The surface this nanobody covered on dynein light chain Tctex-type 1, from Trichinella, had three main parts. At its centre was a helix with a pair of isoleucines set among charged and polar side chains. Beside it lay the target's N-terminal loop, rich in hydrophobic residues, and a small polar patch on a second helix.

Target sequence: MCVFKTMPFTSDKMLTSDANEQAKINIEEINIIVKQQLENVIGSQPYQRNLVGQWNTTIAENVVHQLAQTHKHFKIMVNSILMEKHGSGLHVVSATYWDIVADRSVSVRWESKSVFCHVQIYFCSM

Starting nanobody: EVQVVESGGGLVQPGGSLRLSCAASGFTSSFSDSTIGWYRQAPGNQHERVAIILSSGSTEYPDSVKGRFTISRDNAKNTGYLQMNSLKSEDTAVYYCATLVKDSGGSFRVYWGQGTQVTVSS

Backbone model:
Amino acid sequence: MCVFKTMPFTSDKMLTSDANEQAKINIEEINIIVKQQLENVIGSQPYQRNLVGQWNTTIAENVVHQLAQTHKHFKIMVNSILMEKHGSGLHVVSATYWDIVADRSVSVRWESKSVFCHVQIYFCSM
Amino acid sequence: EVQVVESGGGLVQPGGSLRLSCAASGFTSSFSDSTIGWYRQAPGNQHERVAIILSSGSTEYPDSVKGRFTISRDNAKNTGYLQMNSLKSEDTAVYYCATLVKDSGGSFRVYWGQGTQVTVSS
């Protein structure tokens, strides 16, 4: 029996004759993976100026390494933006000049009682 | 082999309730370390996240279901749940469970169930 590992949602497969397109980017899986990494590294810990740099580095490295295991035909870049929660809004924008069919970005937002985090991930096809 | 199986879908009238179950097996991690997510897709529409519960017990819901849906877990039974109250016709969809667990190869991966149909109609 084949194990079903891909997202079960109905999708248009008209352009999926290339082997590289089998490594599709699944936004929902990325969201799950990133949020669990944020929970593992930060969890419920309050914002601590002396630790936030270490947390942020660990998040970015863990995310990029985990995603690389399942997205081998992509160059992957991760930006992790971590901010103390103090009532202000955060607006993050990316602009890219790339292959809009083959390349993708994903944004994941996460927060605790004292911390906001925005993780931006870019997948650039090789 | 990791398997994820949803159950509890069916036909219900508007205002009714359903509880969906998501049973996982064949993983090598503790289920208490997993993340469980519920997603739905109606025909012709984009899929939508409806709930996530992280290993810590932290939950997240979109505004469309907040206050009506509750995700929970029973780690002893390797099972996640979605309690859906005050159901509306727009909740009609196939509901899918996703779990982040460690497989026999030693990597954490996301595994999806086959889906369970929920139909809300009078």

All structures and binding outcomes here were predicted by a model, and none was measured in an experiment. Residues are numbered sequentially along each chain, without an antibody numbering scheme.

In the starting design, the binder's T35, L100 and V110 gathered around the target's I32, while CDR2 faced the target's K35, Q36 and E39. Framework residues, including the binder's Y39, Y96 and W112, lay against the target's F9. A script then chose substitutions one at a time, making each on the running best.

## Candidate 1: T35S

The binder's T35, in CDR1, rested against the target's I32 and hydrogen-bonded to its Q36. With serine there, the modelled interaction got much weaker, and the starting design remained the running best.

The variant could not be placed reliably on the target, so its contacts were unknown. Serine keeps threonine's hydroxyl but lacks its methyl group, which may have been needed to meet the target's I32 or to orient the hydroxyl.

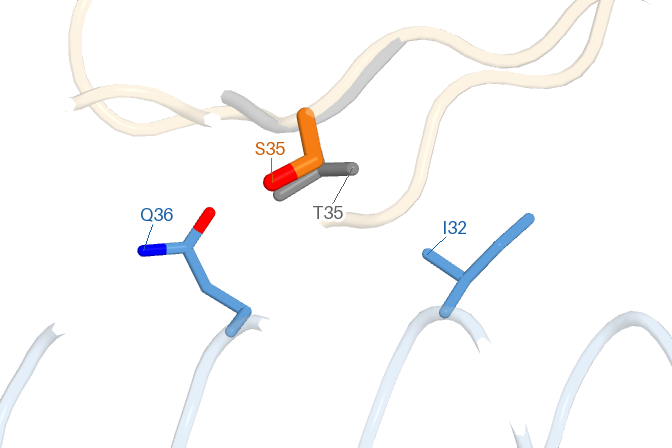
T35S laid onto the earlier design's pose, with the old side chain in gray, the new one in orange and the target's I32 and Q36 in blue. The close-ups each come from a single predicted structure, whose polar contacts are dashed; the text follows the consensus of the predictions, so the two can differ.

## Candidate 2: S107I

In CDR3, the binder's S107 only grazed the target's Q69. Isoleucine made the modelled interaction stronger, and S107I was carried forward.

The new side chain settled against that glutamine, probably because its larger nonpolar surface could cover the carbon stem. Elsewhere, the binder's Y111 lost contact with the target's K5, and the binder's R109 no longer sat near that lysine, perhaps easing a repulsion.

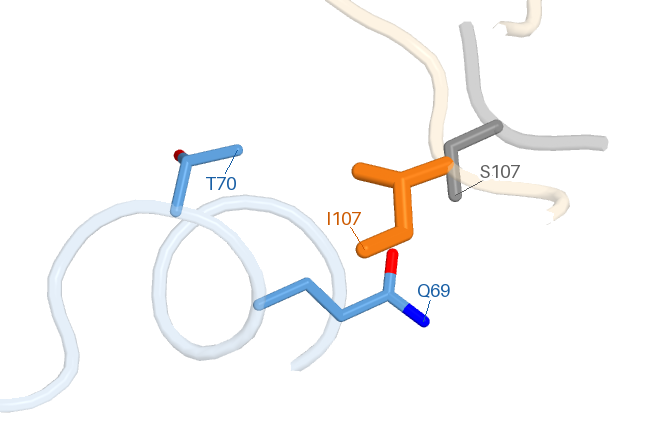
S107I with the target's Q69 and T70.

## Candidate 3: L54K

The binder's L54, in CDR2, lay across the target's K35 and E39. When it became lysine, the modelled interaction got far weaker, and the substitution was dropped.

No dependable pose emerged. A lysine could in principle pair with the target's E39, but repulsion from its K35 and the loss of leucine's nonpolar surface may have outweighed that.

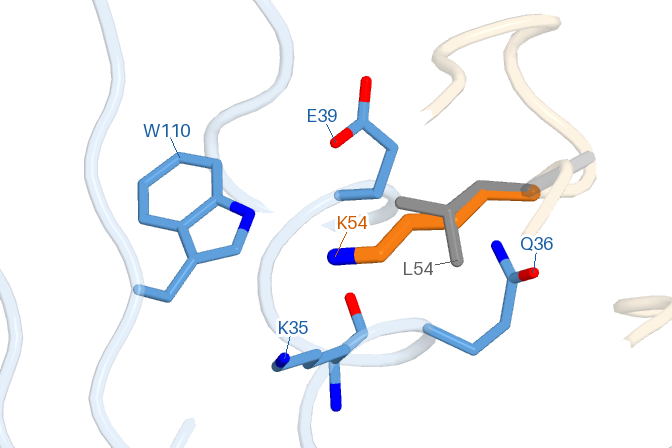
L54K laid onto the earlier design's pose, with the target's K35, Q36, E39 and W110.

## Candidate 4: L54F

The same binder leucine, resting on the target's K35 and E39, was changed to phenylalanine. The modelled interaction got stronger, and L54F joined S107I in the running best.

The ring kept both contacts and added the target's Q36. A broad, uncharged face seemed to suit this stretch of helix, which would also fit the lysine result. Other shifts may have contributed: the binder's I52 met the target's I32, and the binder's R49 and F108 backbone hydrogen-bonded to the target's N31 and Q66, respectively. Some contacts of the binder's S55, R109 and V110 were lost.

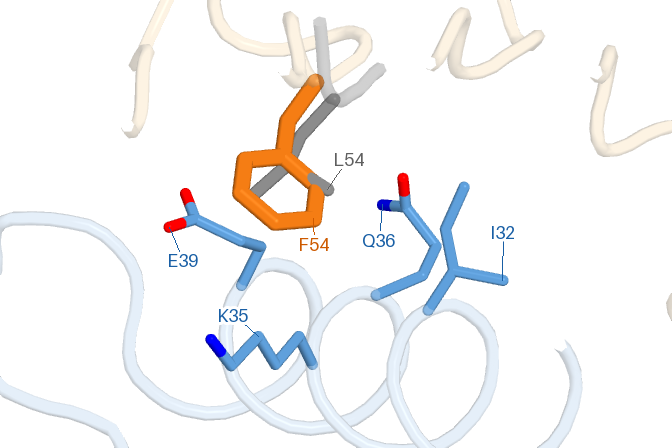
L54F with the target's I32, K35, Q36 and E39.

## Candidate 5: S58Y

Further along CDR2, the binder's S58 formed a hydrogen bond with the target's E39. Tyrosine left the modelled interaction much weaker, so serine stayed.

The variant's placement was too uncertain to show contacts. Tyrosine also carries a hydroxyl, but at the end of a rigid ring that may have been unable to fit beside the glutamate.

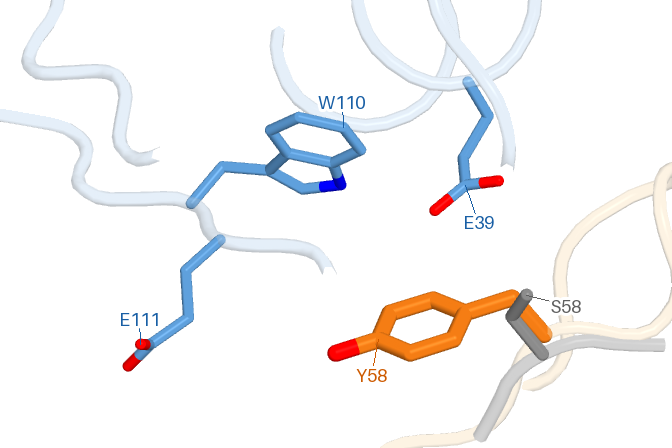
S58Y with the target's E39, W110 and E111.

## Candidate 6: I107P

The binder's I107, by now touching the target's Q66 and Q69, was replaced with proline. The modelled interaction held about level, and the running best kept isoleucine.

Proline sat against the target's Q69 and T70. The neighbouring contacts gained with L54F disappeared, while the binder's R109 and V110 recovered theirs. Either nonpolar side chain apparently served to cover the target's Q69.

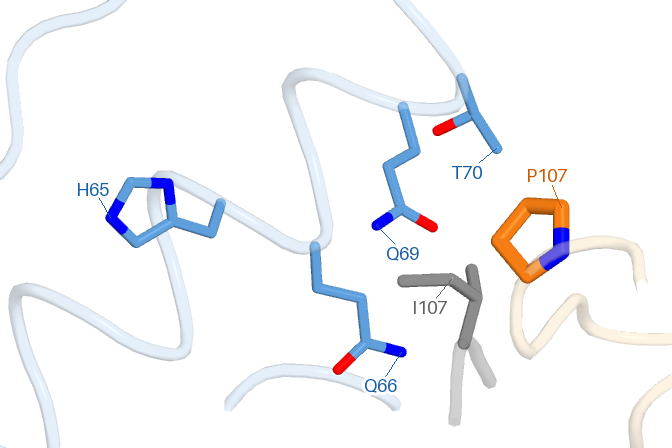
I107P with the target's H65, Q66, Q69 and T70.

## Candidate 7: G37W

The binder's G37, in CDR1, had no consistent contact with the target. Putting tryptophan there made little difference to the modelled interaction, and glycine was retained.

The ring reached the target's I32, and the pose shifted. Among other changes, the binder's R49 gained a salt bridge to the target's E28, while the binder's H47 let go of that glutamate. Gains and losses probably cancelled.

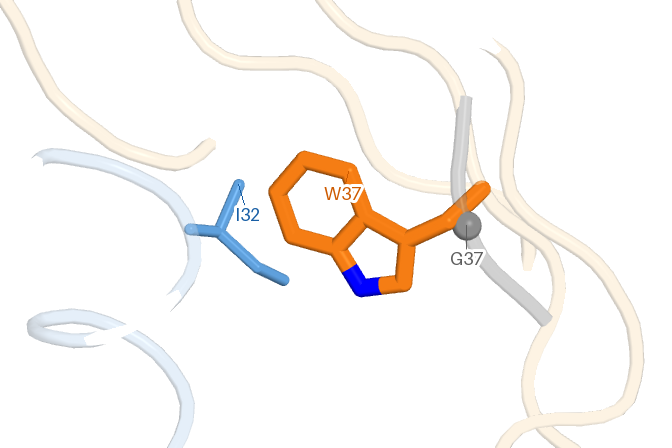
G37W with the target's I32.

## Candidate 8: L100I

In CDR3, the binder's L100 nestled against the target's I32, I33 and Q36. With isoleucine, the modelled interaction was essentially unchanged, and leucine stayed.

Isoleucine touched only the target's I32, but the binder's F108 picked up contact with the target's I33. That neighbour may have made up for the differently branched side chain.

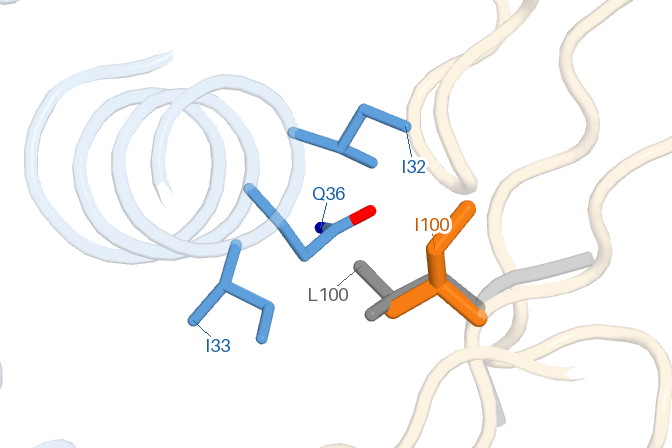
L100I with the target's I32, I33 and Q36.

## Candidate 9: G106L

The binder's G106, also in CDR3, just brushed the target's Q66. Leucine left the modelled interaction about where it was and was not kept.

The added side chain found no lasting partner, which likely explains its lack of effect. Small exchanges occurred elsewhere, with the binder's V110 regaining the target's I32 and the binder's F108 losing its backbone hydrogen bond.

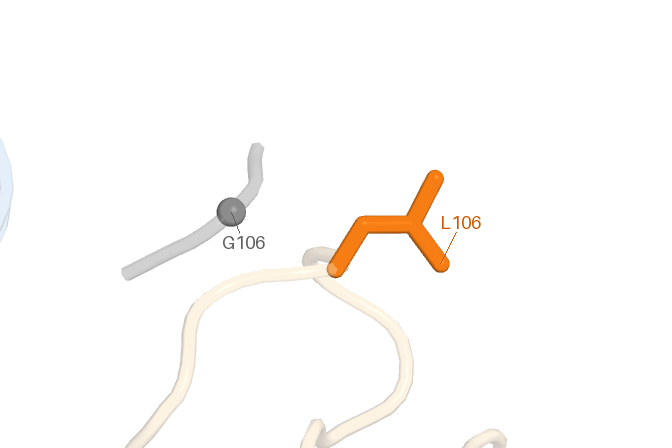
G106L, with the old binder laid onto the new pose and no target residue close enough to be drawn.

## Candidate 10: L100K

The binder's L100, still against the target's I32, I33 and Q36, was changed to lysine. The modelled interaction weakened sharply, and the running best stood.

There was no trustworthy pose to inspect. Since isoleucine had been tolerated, the likely problem was charge: burying an amino group against the target's isoleucines would strip it of water without offering a partner.

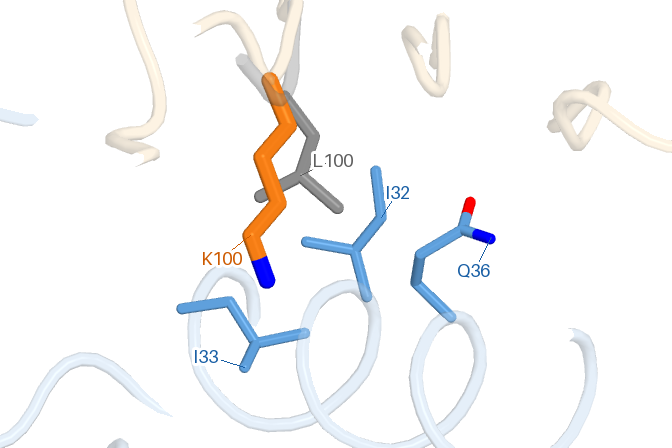
L100K laid onto the earlier design's pose, with the target's I32, I33 and Q36.

## Candidate 11: I52L

The binder's I52, in CDR2, leaned on the target's I32. Swapping it for leucine produced no clear change in the modelled interaction, so isoleucine remained.

Leucine made only glancing contact with the target's I32 and K35. Close packing at this position seemed to matter little.

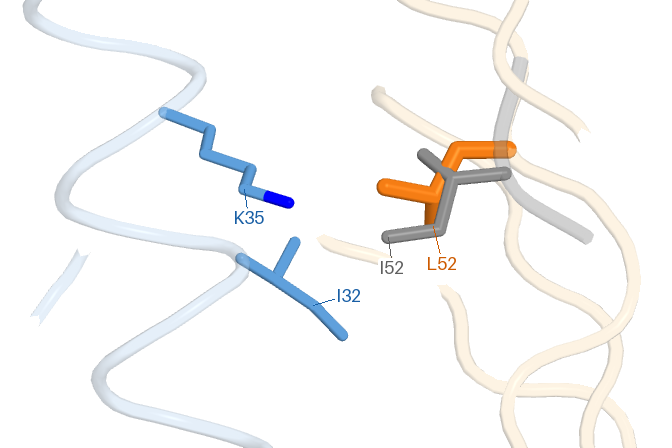
I52L with the target's I32 and K35.

## Candidate 12: V110L

The binder's V110, in CDR3, touched the target's E29 and I33. With leucine, the modelled interaction got stronger, and V110L entered the running best.

Leucine lay against the target's E28, E29 and I32 and made a backbone hydrogen bond to that E29. The target's E28 traded the binder's H47 for a hydrogen bond with its Y39 and a salt bridge with its R49. The binder's S55 also bonded to the target's N40. G37W had produced some of these changes without benefit, so leucine's longer reach and the hydrogen bonds particular to this variant may have made the difference.

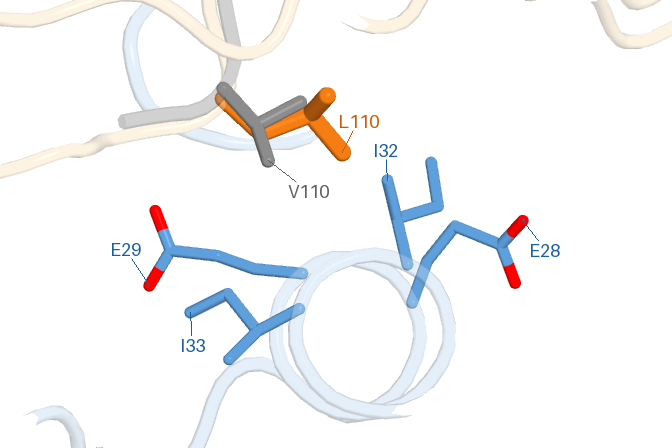
V110L with the target's E28, E29, I32 and I33.

## Candidate 13: S58R

The binder's S58, still hydrogen-bonded to the target's E39, became arginine. The modelled interaction stayed much the same, and serine was kept.

Arginine lay along the glutamate and formed a salt bridge with it, perhaps worth no more than the bond it replaced once water and lost flexibility were accounted for. Size alone therefore seemed not to explain the tyrosine result, since arginine is also large but can bend.

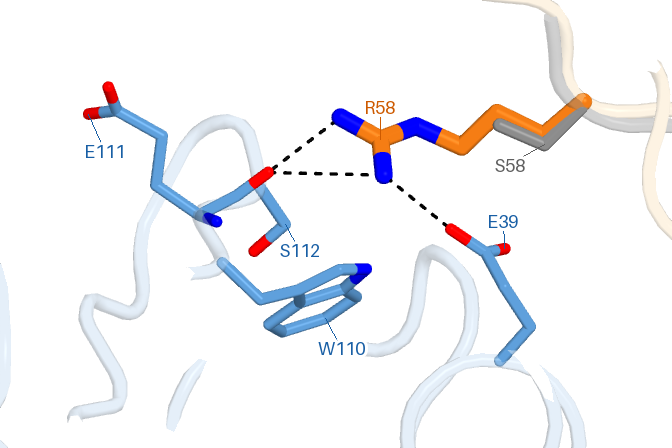
S58R with the target's E39, W110, E111 and S112.

## Candidate 14: S56Y

The binder's S56, in CDR2, also hydrogen-bonded to the target's E39. Tyrosine made the modelled interaction weaker and was discarded.

The ring rested on the glutamate, but the hydrogen bond was gone. Surface contact was probably a poor exchange for a hydroxyl well placed beside a carboxylate.

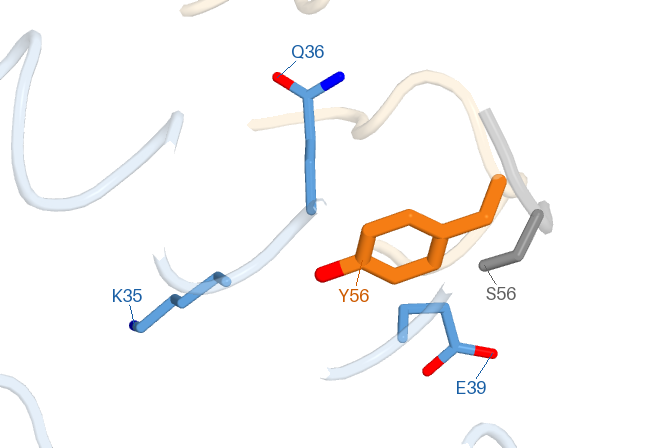
S56Y with the target's K35, Q36 and E39.

## Candidate 15: K102R

The binder's K102, in CDR3, made no persistent contact with the target. The modelled interaction hardly moved with arginine, and lysine stayed.

Arginine found no partner either, although the binder's Y111 lost touch with the target's V3. Exchanging one positive side chain for another away from the interface presumably mattered little.

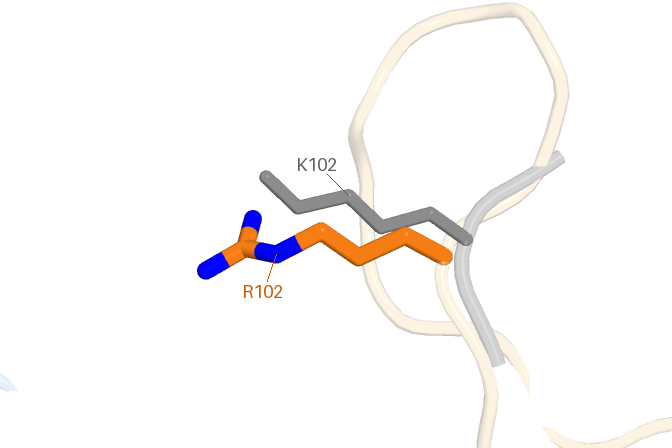
K102R, with no target residue close enough to be drawn.

## The resulting design

The overall best carried S107I, L54F and V110L. Its modelled interaction was much stronger than that of the starting design, and its interface was predicted with confidence.

Final nanobody: EVQVVESGGGLVQPGGSLRLSCAASGFTSSFSDSTIGWYRQAPGNQHERVAIIFSSGSTEYPDSVKGRFTISRDNAKNTGYLQMNSLKSEDTAVYYCATLVKDSGGIFRLYWGQGTQVTVSS

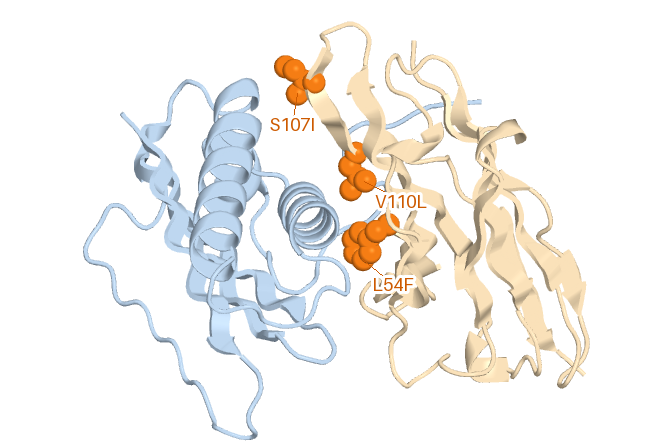
The whole final complex, with the target in pale blue, the binder in pale orange and the side chains changed by L54F, S107I and V110L as orange spheres.

## What this target wanted

The predictions favored nonpolar side chains laid along the target's helices: phenylalanine at binder position 54, leucine at 110, isoleucine or proline at 107, and leucine or isoleucine at 100. Binder position 35 did best keeping threonine, with both its methyl and its hydroxyl. Facing the target's E39, the predictions favored hydrogen-bond donors, namely serine at binder position 56 and serine or arginine at 58. The binder's aromatic Y39, Y96 and W112 covered the target's F9 in both the starting and final designs, though no substitution tested them.

The changes to avoid, by these predictions, were lysine at binder positions 54 or 100, tyrosine at 56 or 58, and serine at 35. Larger side chains at binder positions 37, 102 and 106, which had little or no target contact, brought no predicted gain.